Swapping side chains in a minibinder against a DUF306 protein

The target was a DUF306 domain-containing protein from Novosphingobium, with this sequence: MTARTSIRRSACIALLLATTSACASLDAREERQSALIGPTWRLAGIVEGDAQTTLTAQQSQELTLTFNVKGEAHFRLACNTGNARWTAQFMEGRIQITPIATTRKLCPDPEIANRVGRELPGDRRYRFSPDEKTMFIQSDTVTFRFVDSAA

The starting minibinder had this sequence: DAELTRKMAKILMRIYEEARREGRTNFKEVAREKVEEVKKASGASLEEAKDFVENFIKISPNMNSYLSQ

Co-folded model of the target and the binder:
């Protein structure tokens, strides 16, 4: 009788461990949420489902983002520049980015820049790596991985 | 000065976390109460700390504070 009860309790503990991992992620995000403002962020990768795109260093240096305290988001988008407005709920790890107003040069390799311009704006979740050198911004379908250009 | 801005943001986020733990919900009021702490801990001038605090309030609407009105 007691062995069967212990087995069922072990299964419940496994579920609690999964929820504990989610709680740990939220705690880490709260501690690091102030890192958003100041860095020049370079796009290093895009994750969509099982697909991963890793940018070359050359691509990454042409795809940048800053957030300033005046509510301005400034973008380098390949050979174009872009500007948007932003707000955040820092304790909740949510950010709102308006549509990006861009210059309209014909760039030689525009696909990643166009994807950023199309998919990043909106009401998004964001989080940081423990060292604050990596920022993740997540839409419903894609996760953008940014790295601090000073790192 | 990006380094000073990062420092003031970290200080004010720590202040917000403390205020949340104390049950405060009006974070605009909290931020304005703490301008001198932001100045002292960051090394900013008073005008820099005031300007930062007012800008930070504008970019950080708190949905919990809004909903509790």
């Amino acid at each position: 009788m007691t062995a069967r009860t212990s087995i069922r309790r072990s299964a419940c503990i496994a579920l609690l461990l999964a929820t504990t991992s989610a709680c740990a992620s939220l705690d880490a995000r709260e501690e690091r949420q102030s890192a958003l403002i100041g860095p020049t962020w370079r796009l290093a990768g895009i994750v969509e489902g099982d697909a991963q795109t890793t940018l070359t260093a050359q691509q990454s240096q042409e795809l940048t983002l800053t957030f300033n305290v005046k509510g301005e988001a400034h973008f380098r988008l390949a050979c174009n520049t872009g500007n948007a407005r932003w707000t955040a709920q820092f304790m909740e790890g949510r950010i709102q980015i308006t549509p990006i107003a861009t210059t309209r040069k014909l760039c030689p390799d525009p696909e990643i820049a166009n994807r950023v311009g199309r998919e990043l704006p909106g009401d998004r979740r964001y989080r940081f790596s423990p060292d604050e050198k990596t920022m993740f911004i997540q839409s419903d379908t894609v996760t953008f991985r940014f790295v601090d250009s000073a790192a | 000065d990006a380094e000073l801005t990062r420092k003031m943001a970290k200080i004010l986020m720590r202040i917000y976390e403390e205020a949340r733990r104390e049950g405060r919900t009006n974070f605009k009021e909290v931020a304005r109460e703490k301008v001198e702490e932001v100045k002292k801990a960051s090394g900013a001038s008073l005008e820099e700390a005031k300007d930062f605090v007012e800008n930070f309030i504008k970019i950080s609407p708190n949905m919990n504070s809004y909903l509790s009105q």

Every complex described here was modeled, so structures and binding outcomes alike are predictions, not measurements.

The first variant put glutamine in place of the binder's Lys10 and asparagine in place of Glu17, and it was predicted to be neutral. Lys10 had formed a salt bridge with the target's Glu132, and glutamine kept that partner through a hydrogen bond. Asn17, like the glutamate before it, only grazed the target around Glu30 and Met91. Elsewhere, the binder's Arg21 gained a salt bridge to the target's Asp27, but the changes seem to have evened out. The starting design remained the current lead.

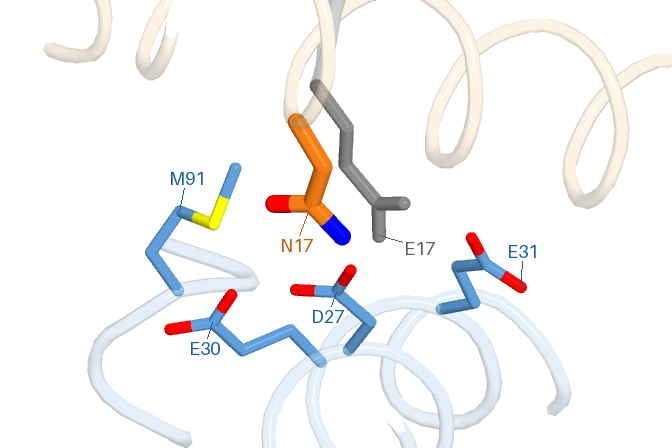
Asparagine in place of Glu17, with the old side chain in gray, the new one in orange and the target's Asp27, Glu30, Glu31 and Met91 in blue. Dashes in these pictures mark polar contacts in a single prediction; only those that persist from model to model count as bonds in the text.

Next came valine in place of Arg6, with tyrosine in place of Asn64. Computed binding went down sharply. Arg6 had only brushed the target's Ile37 and Pro39, and Asn64 had no consistent partner, so the old contacts hardly explain the loss. The variant could not be placed reliably on the target, which left no new contacts to examine.

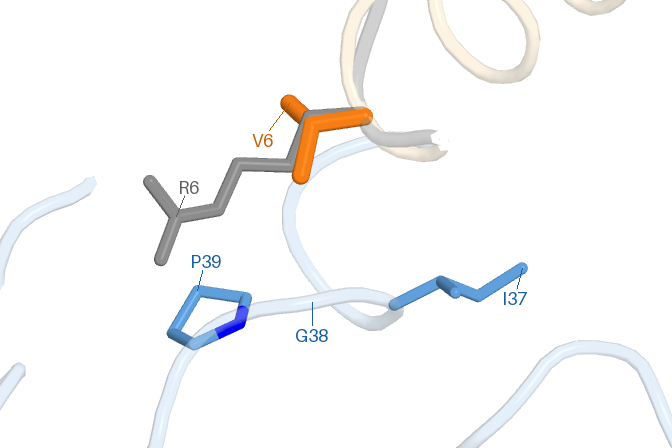
Valine in place of Arg6, overlaid on the earlier pose beside the target's Ile37, Gly38 and Pro39.

Leucine in place of Tyr16, together with valine in place of Asn55, was predicted to be strongly deleterious. Tyr16 had rested on the target's Met91, and Asn55, in the binder's third helix, on the target's Val69 and Lys70. No dependable complex emerged. Valine branches close to the backbone and tends to suit helices poorly, but either swap could have been responsible.

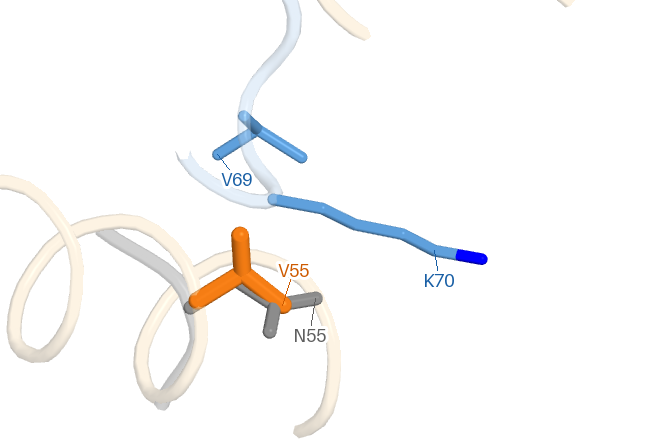
Valine in place of Asn55, superimposed on the earlier pose near the target's Val69 and Lys70.

With valine in place of Thr5 and leucine in place of Asn55, the binder was predicted to bind far more weakly. Thr5 had leaned on the target's Ile37, and Asn55 on its Val69 and Lys70, but where the new side chains would sit was uncertain. Both swaps removed a polar group beside a hydrophobic target residue, so simply making these spots greasier was apparently no recipe for a better fit.

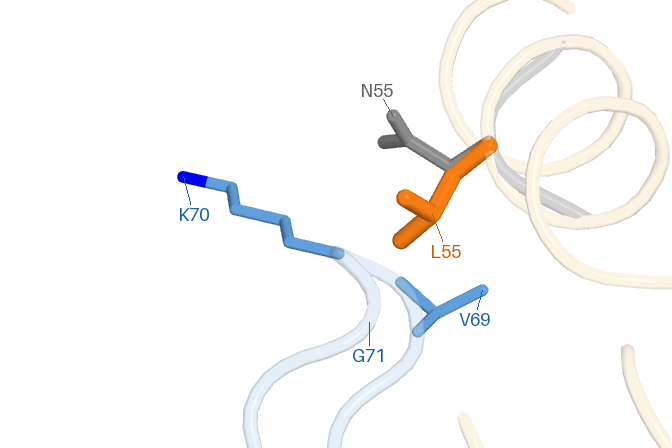
Leucine in place of Asn55, laid over the earlier pose with the target's Val69, Lys70 and Gly71.

Proline in place of Arg20 came with methionine in place of Phe52, and computed binding fell steeply. Arg20 had made a salt bridge to the target's Glu30, while Phe52 had lain against the target's Val69. The variant had no trustworthy binding geometry. Proline removes the charge and lacks the backbone hydrogen a helix relies on, which makes it a plausible culprit, though it was not tested alone.

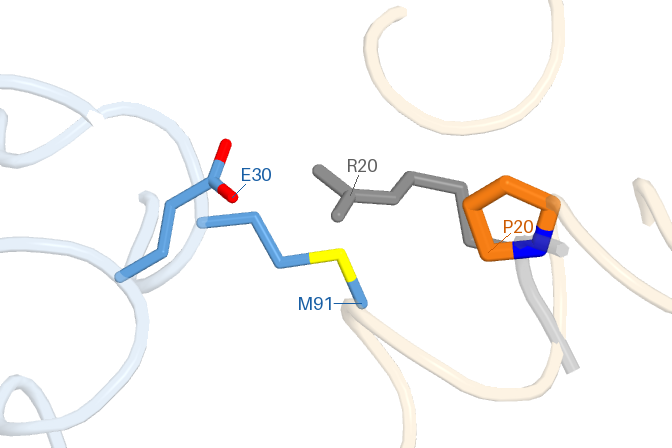
Proline in place of Arg20, overlaid on the earlier pose near the target's Glu30 and Met91.

The next variant carried serine in place of Thr5 and leucine in place of Glu17. It was predicted to bind far more tightly. Glu17, in the first helix, had held a negative charge near an acidic stretch of the target while scarcely touching it. Leucine settled against that stretch, at Asp27, Glu30 and Glu31, and may have both relieved repulsion and covered the carbon portions of those side chains. Ser5 drew back from the target's Ile37, while the binder's Ala9 came against that residue and gained a backbone hydrogen bond to the target's Ser34. The two swaps could not be credited separately, and both went forward in the current lead.

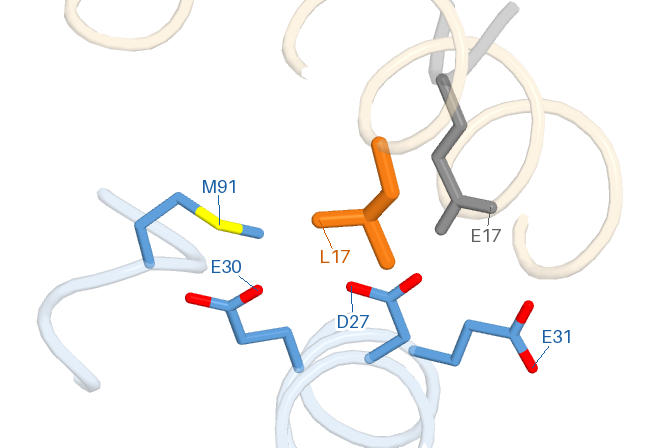
Leucine in place of Glu17, among the target's Asp27, Glu30, Glu31 and Met91.

Tyrosine in place of both Ala9 and Asn55 sent computed binding far down. Ala9 had fitted closely against the target's Ser34 and Ile37, and Asn55 against its Val69 and Lys70. There may have been too little room for an aromatic ring at one site or both, but the modeled complex was too uncertain to show it.

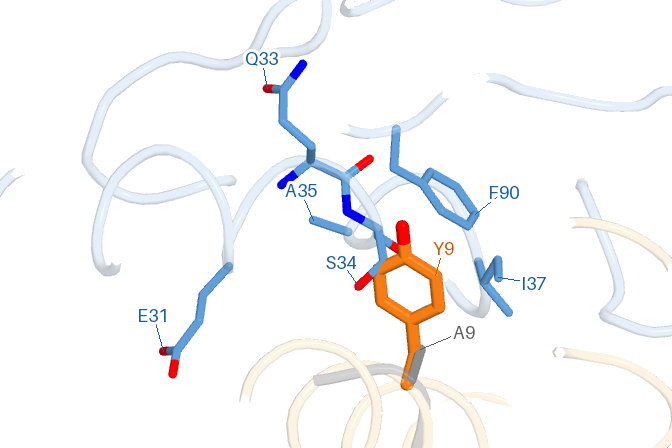
Tyrosine in place of Ala9, superimposed on the earlier pose near target residues including Ser34, Ile37 and Phe90.

A single swap, lysine in place of Met13, was predicted to be highly deleterious. Methionine had nestled among the target's Glu31, Ser34, Phe90 and Met91. Lysine still reached Phe90 and hydrogen-bonded to the target backbone at Gln33 and Ser34, but it gave up Glu31 and Met91. The binder also lost the hydrogen bond from Ala9 and the salt bridges from Arg14 and Arg20. This site appears to need a nonpolar side chain, even with acidic residues close by.

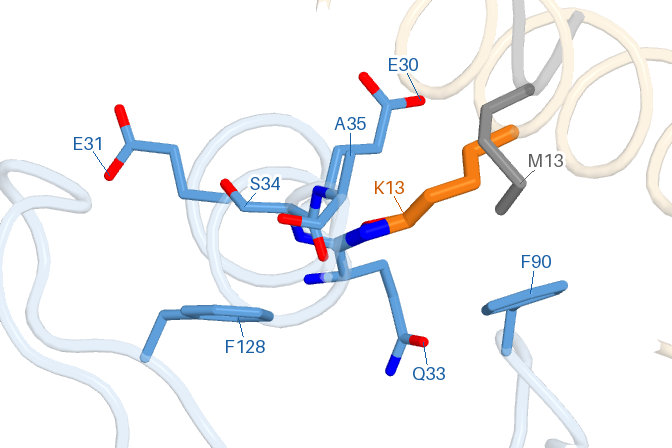
Lysine in place of Met13, with target residues including Glu31, Gln33, Ser34 and Phe90.

Then came asparagine in place of Leu17 and isoleucine in place of Ser60. Predicted binding was much weaker. Where leucine had pressed against the target's Asp27, Glu30 and Glu31, asparagine merely skimmed them, and the binder's Ala9 and Met13 lost their hold on the target's Ser34. Ile60, in a loop, touched the target's Phe90 as serine had. The contacts point toward position 17, although added bulk in the loop may also have hurt.

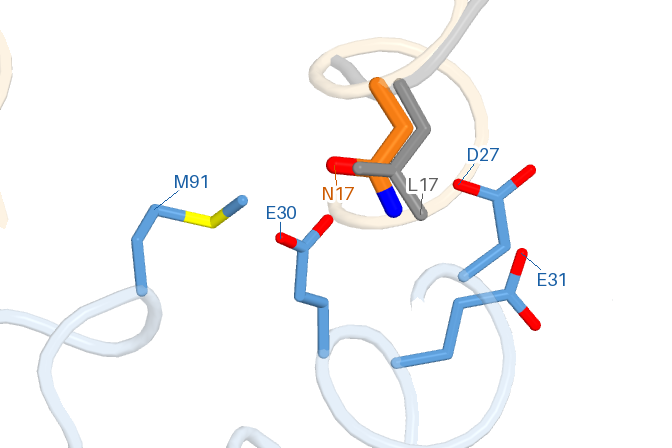
Asparagine in place of Leu17, beside the target's Asp27, Glu30, Glu31 and Met91.

For tyrosine in place of Arg6 with threonine in place of Asn62, computed binding dropped a long way. In the current lead, Arg6 lay on the target's Pro39 and formed a salt bridge with its Asp148, despite the like charge of its Lys133 nearby. Asn62 rested on the target's Gln89. Losing the salt bridge could have mattered, but without a credible placement for the variant, the cause stayed open.

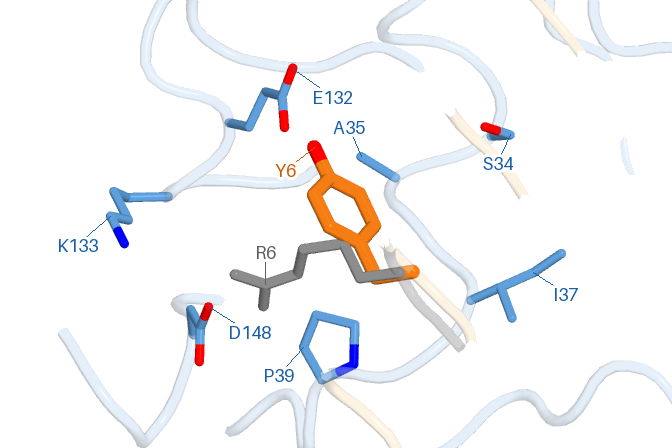
Tyrosine in place of Arg6, laid over the earlier pose near target residues including Pro39, Glu132, Lys133 and Asp148.

Tyrosine in place of Arg6 appeared again, now with leucine in place of Phe52, and the pair was predicted to be deleterious. Tyr6 met the target's Ala35 and hydrogen-bonded to its Glu132, giving up arginine's contacts with Pro39 and Asp148. Leu52 kept the contact with the target's Val69, but the binder's Phe56 came away from the target's Ile37 and Val69. Either the lost charge pairing or the looser hydrophobic patch could account for the decline.

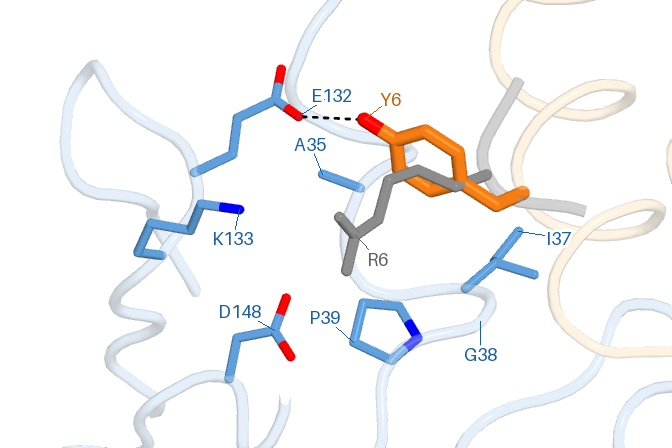
Tyrosine in place of Arg6, with target residues including Ala35, Pro39, Glu132 and Asp148.

A variant with valine in place of Ala9 and serine in place of Asn55 was predicted to bind much more weakly. Val9 touched the target's Ser34 and Ile37 but lacked alanine's backbone hydrogen bond. The shorter Ser55 reached the target's Val69 but no longer its Lys70. Once more the binder's Phe56 parted from Ile37 and Val69, suggesting that small changes in size can unsettle neighboring contacts.

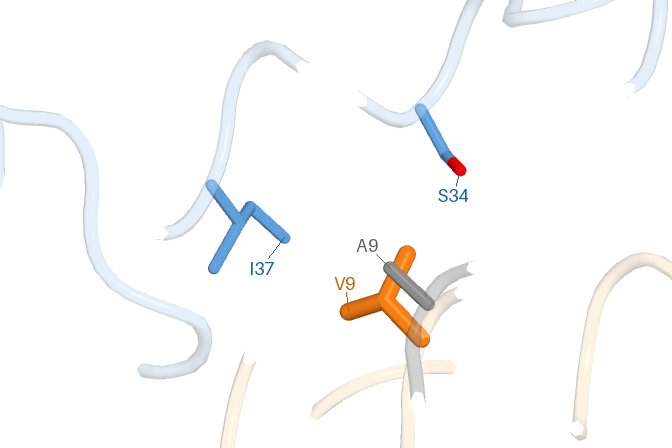
Valine in place of Ala9, next to the target's Ser34 and Ile37.

Phenylalanine in place of Ile59 and tyrosine in place of Ser60 brought a large fall in computed binding. Ile59 had sat against the target's Val69 and Trp86, its backbone hydrogen-bonded to that of the target's Ala88, and Ser60 had touched the target's Phe90. The variant found no convincing position. Where backbones approach so closely, adjacent aromatic rings may be too much to accommodate.

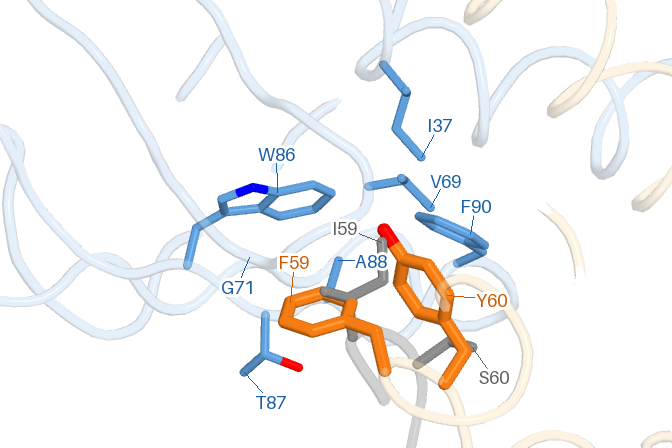
Phenylalanine in place of Ile59 and tyrosine in place of Ser60, with target residues including Val69, Trp86, Ala88 and Phe90.

Arginine in place of Lys10, with histidine in place of Leu17, left computed binding about the same. Arg10 preserved the salt bridge to the target's Glu132 and added contact with its Glu31, including a hydrogen bond to the backbone. His17 covered the same acidic stretch as leucine and also reached the target's Met91. Those gains may have been offset by the binder's Ala9 losing its contacts. Neither swap was kept.

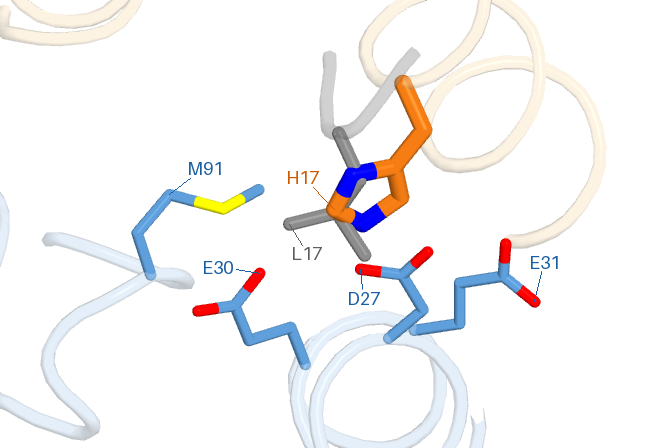
Histidine in place of Leu17, among the target's Asp27, Glu30, Glu31 and Met91.

Threonine in place of Ser45 was predicted to be neutral. Neither side chain made lasting contact with the target from this loop, so an extra methyl group probably had little to affect. The current lead stayed as it was.

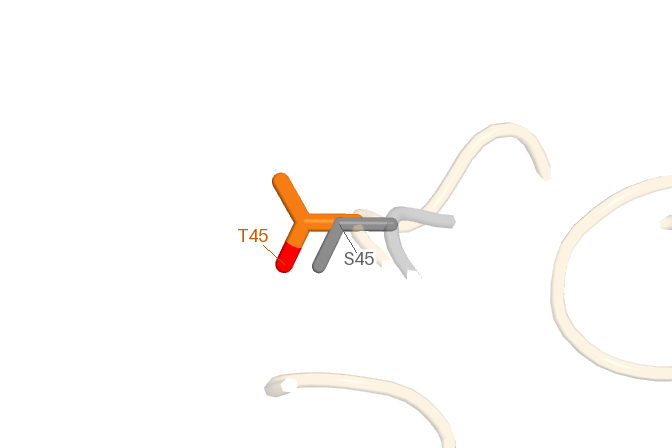
Threonine in place of Ser45, with no target residue near enough to be drawn.

With alanine in place of Tyr16, computed binding went up. The tyrosine had lain against the target's Met91, which alanine hardly reached. However, the binder's Leu17 and Met63 now closed on Met91, and its Pro61 met the target's Thr87. The large ring may have been keeping its neighbors from seating properly, so a side chain that makes a contact can still be in the way. This variant became the current lead.

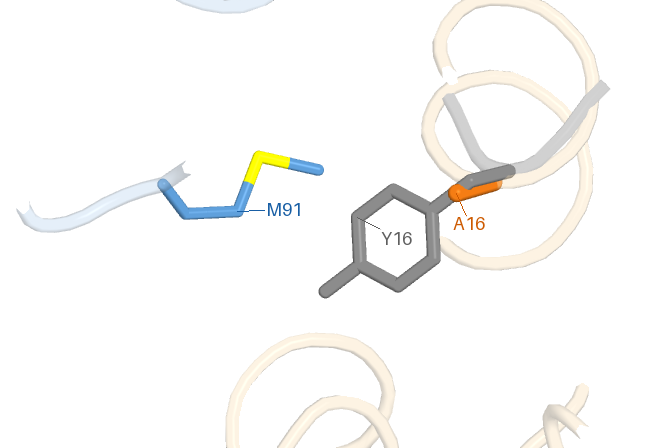
Alanine in place of Tyr16, near the target's Met91.

Glycine in place of Asn62, paired with lysine in place of Ser68, was predicted to be beneficial. Glycine retained little of asparagine's contact with the target's Gln89, and position 68 had no steady partner before or after. The binder's Tyr66 moved its hydrogen bond from the target's Glu92 to Glu30. Meanwhile, the binder's Arg20 lost its salt bridge to Glu30, and its Ala9 left the target's Ile37. These contacts do not clearly explain the gain. Glycine might ease the loop's geometry, or lysine might complement an acidic surface from a distance. Both swaps joined the current lead.

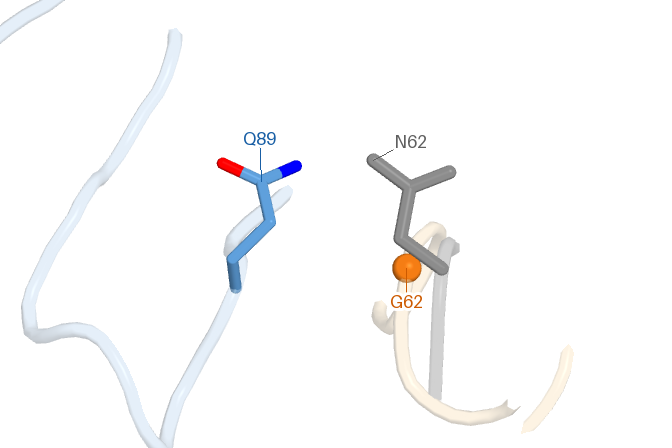
Glycine in place of Asn62, beside the target's Gln89.

Tyrosine in place of Phe56 and asparagine in place of Ser60 gave a variant predicted to bind more weakly. Phe56 had spanned the target's Ile37, Val69 and Phe90, whereas tyrosine kept only Phe90. Asn60 held serine's contact with Phe90 and added a hydrogen bond to its backbone, and the binder regained the Ala9 hydrogen bond and the Arg20 salt bridge. Those polar gains seemingly could not repay the lost hydrophobic contact, though neither swap was isolated. The variant was set aside.

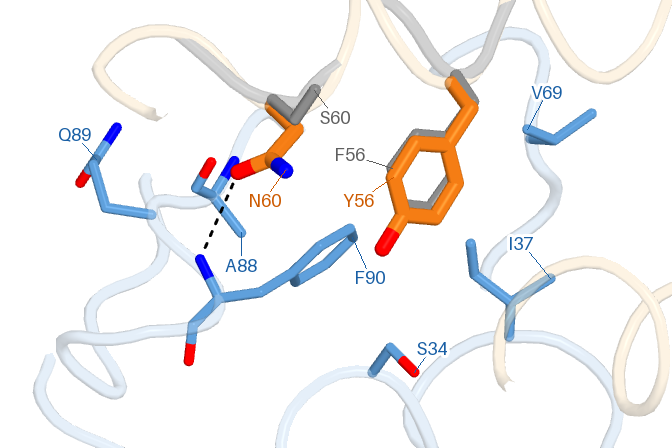
Tyrosine in place of Phe56 and asparagine in place of Ser60, with target residues including Ile37, Val69 and Phe90.

The best design overall therefore carried serine in place of Thr5, alanine in place of Tyr16, leucine in place of Glu17, glycine in place of Asn62 and lysine in place of Ser68. Its interface was modeled with confidence, and it was predicted to bind far more tightly than the starting design.

Its sequence was: DAELSRKMAKILMRIALEARREGRTNFKEVAREKVEEVKKASGASLEEAKDFVENFIKISPGMNSYLKQ

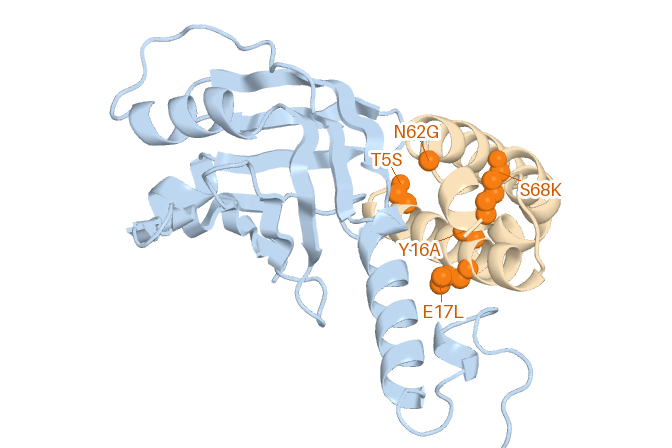
The whole final complex, with the target in pale blue, the binder in pale orange and the side chains that differ from the start as orange spheres.

So what does this target want from a binder? The predictions favored a hydrophobic center. In the binder's first helix, that meant methionine at 13 against the target's Phe90 and Met91, and at 17 an uncharged side chain large enough to cover the target's Glu30 and Glu31, such as leucine or perhaps histidine. Small alanines were favored beside them, at 16 and probably at 9. In the third helix, Phe52, Asn55, Phe56 and Ile59 gathered around the target's Val69, with Phe56 also reaching its Ile37 and Phe90, and Ile59 bonding backbone to backbone with its Ala88. The binder's Met63 and Tyr66 helped enclose the target's Met91.

Around that center, the favored design met the target's acids with positive charges: Arg6 and Lys10 at Glu132, Arg14 at Glu31, and Arg21 at Asp27. The predictions argued most directly against lysine at binder position 13 and a bulky tyrosine at 16. Less certainly, since those swaps came in pairs, they disfavored glutamate or asparagine at 17, larger side chains at 9, 56, 59 and 60, proline in the first helix, and replacing Arg6, Phe52 or Asn55. On the whole, they favored preserving close hydrophobic contact over trading it for extra hydrogen bonds.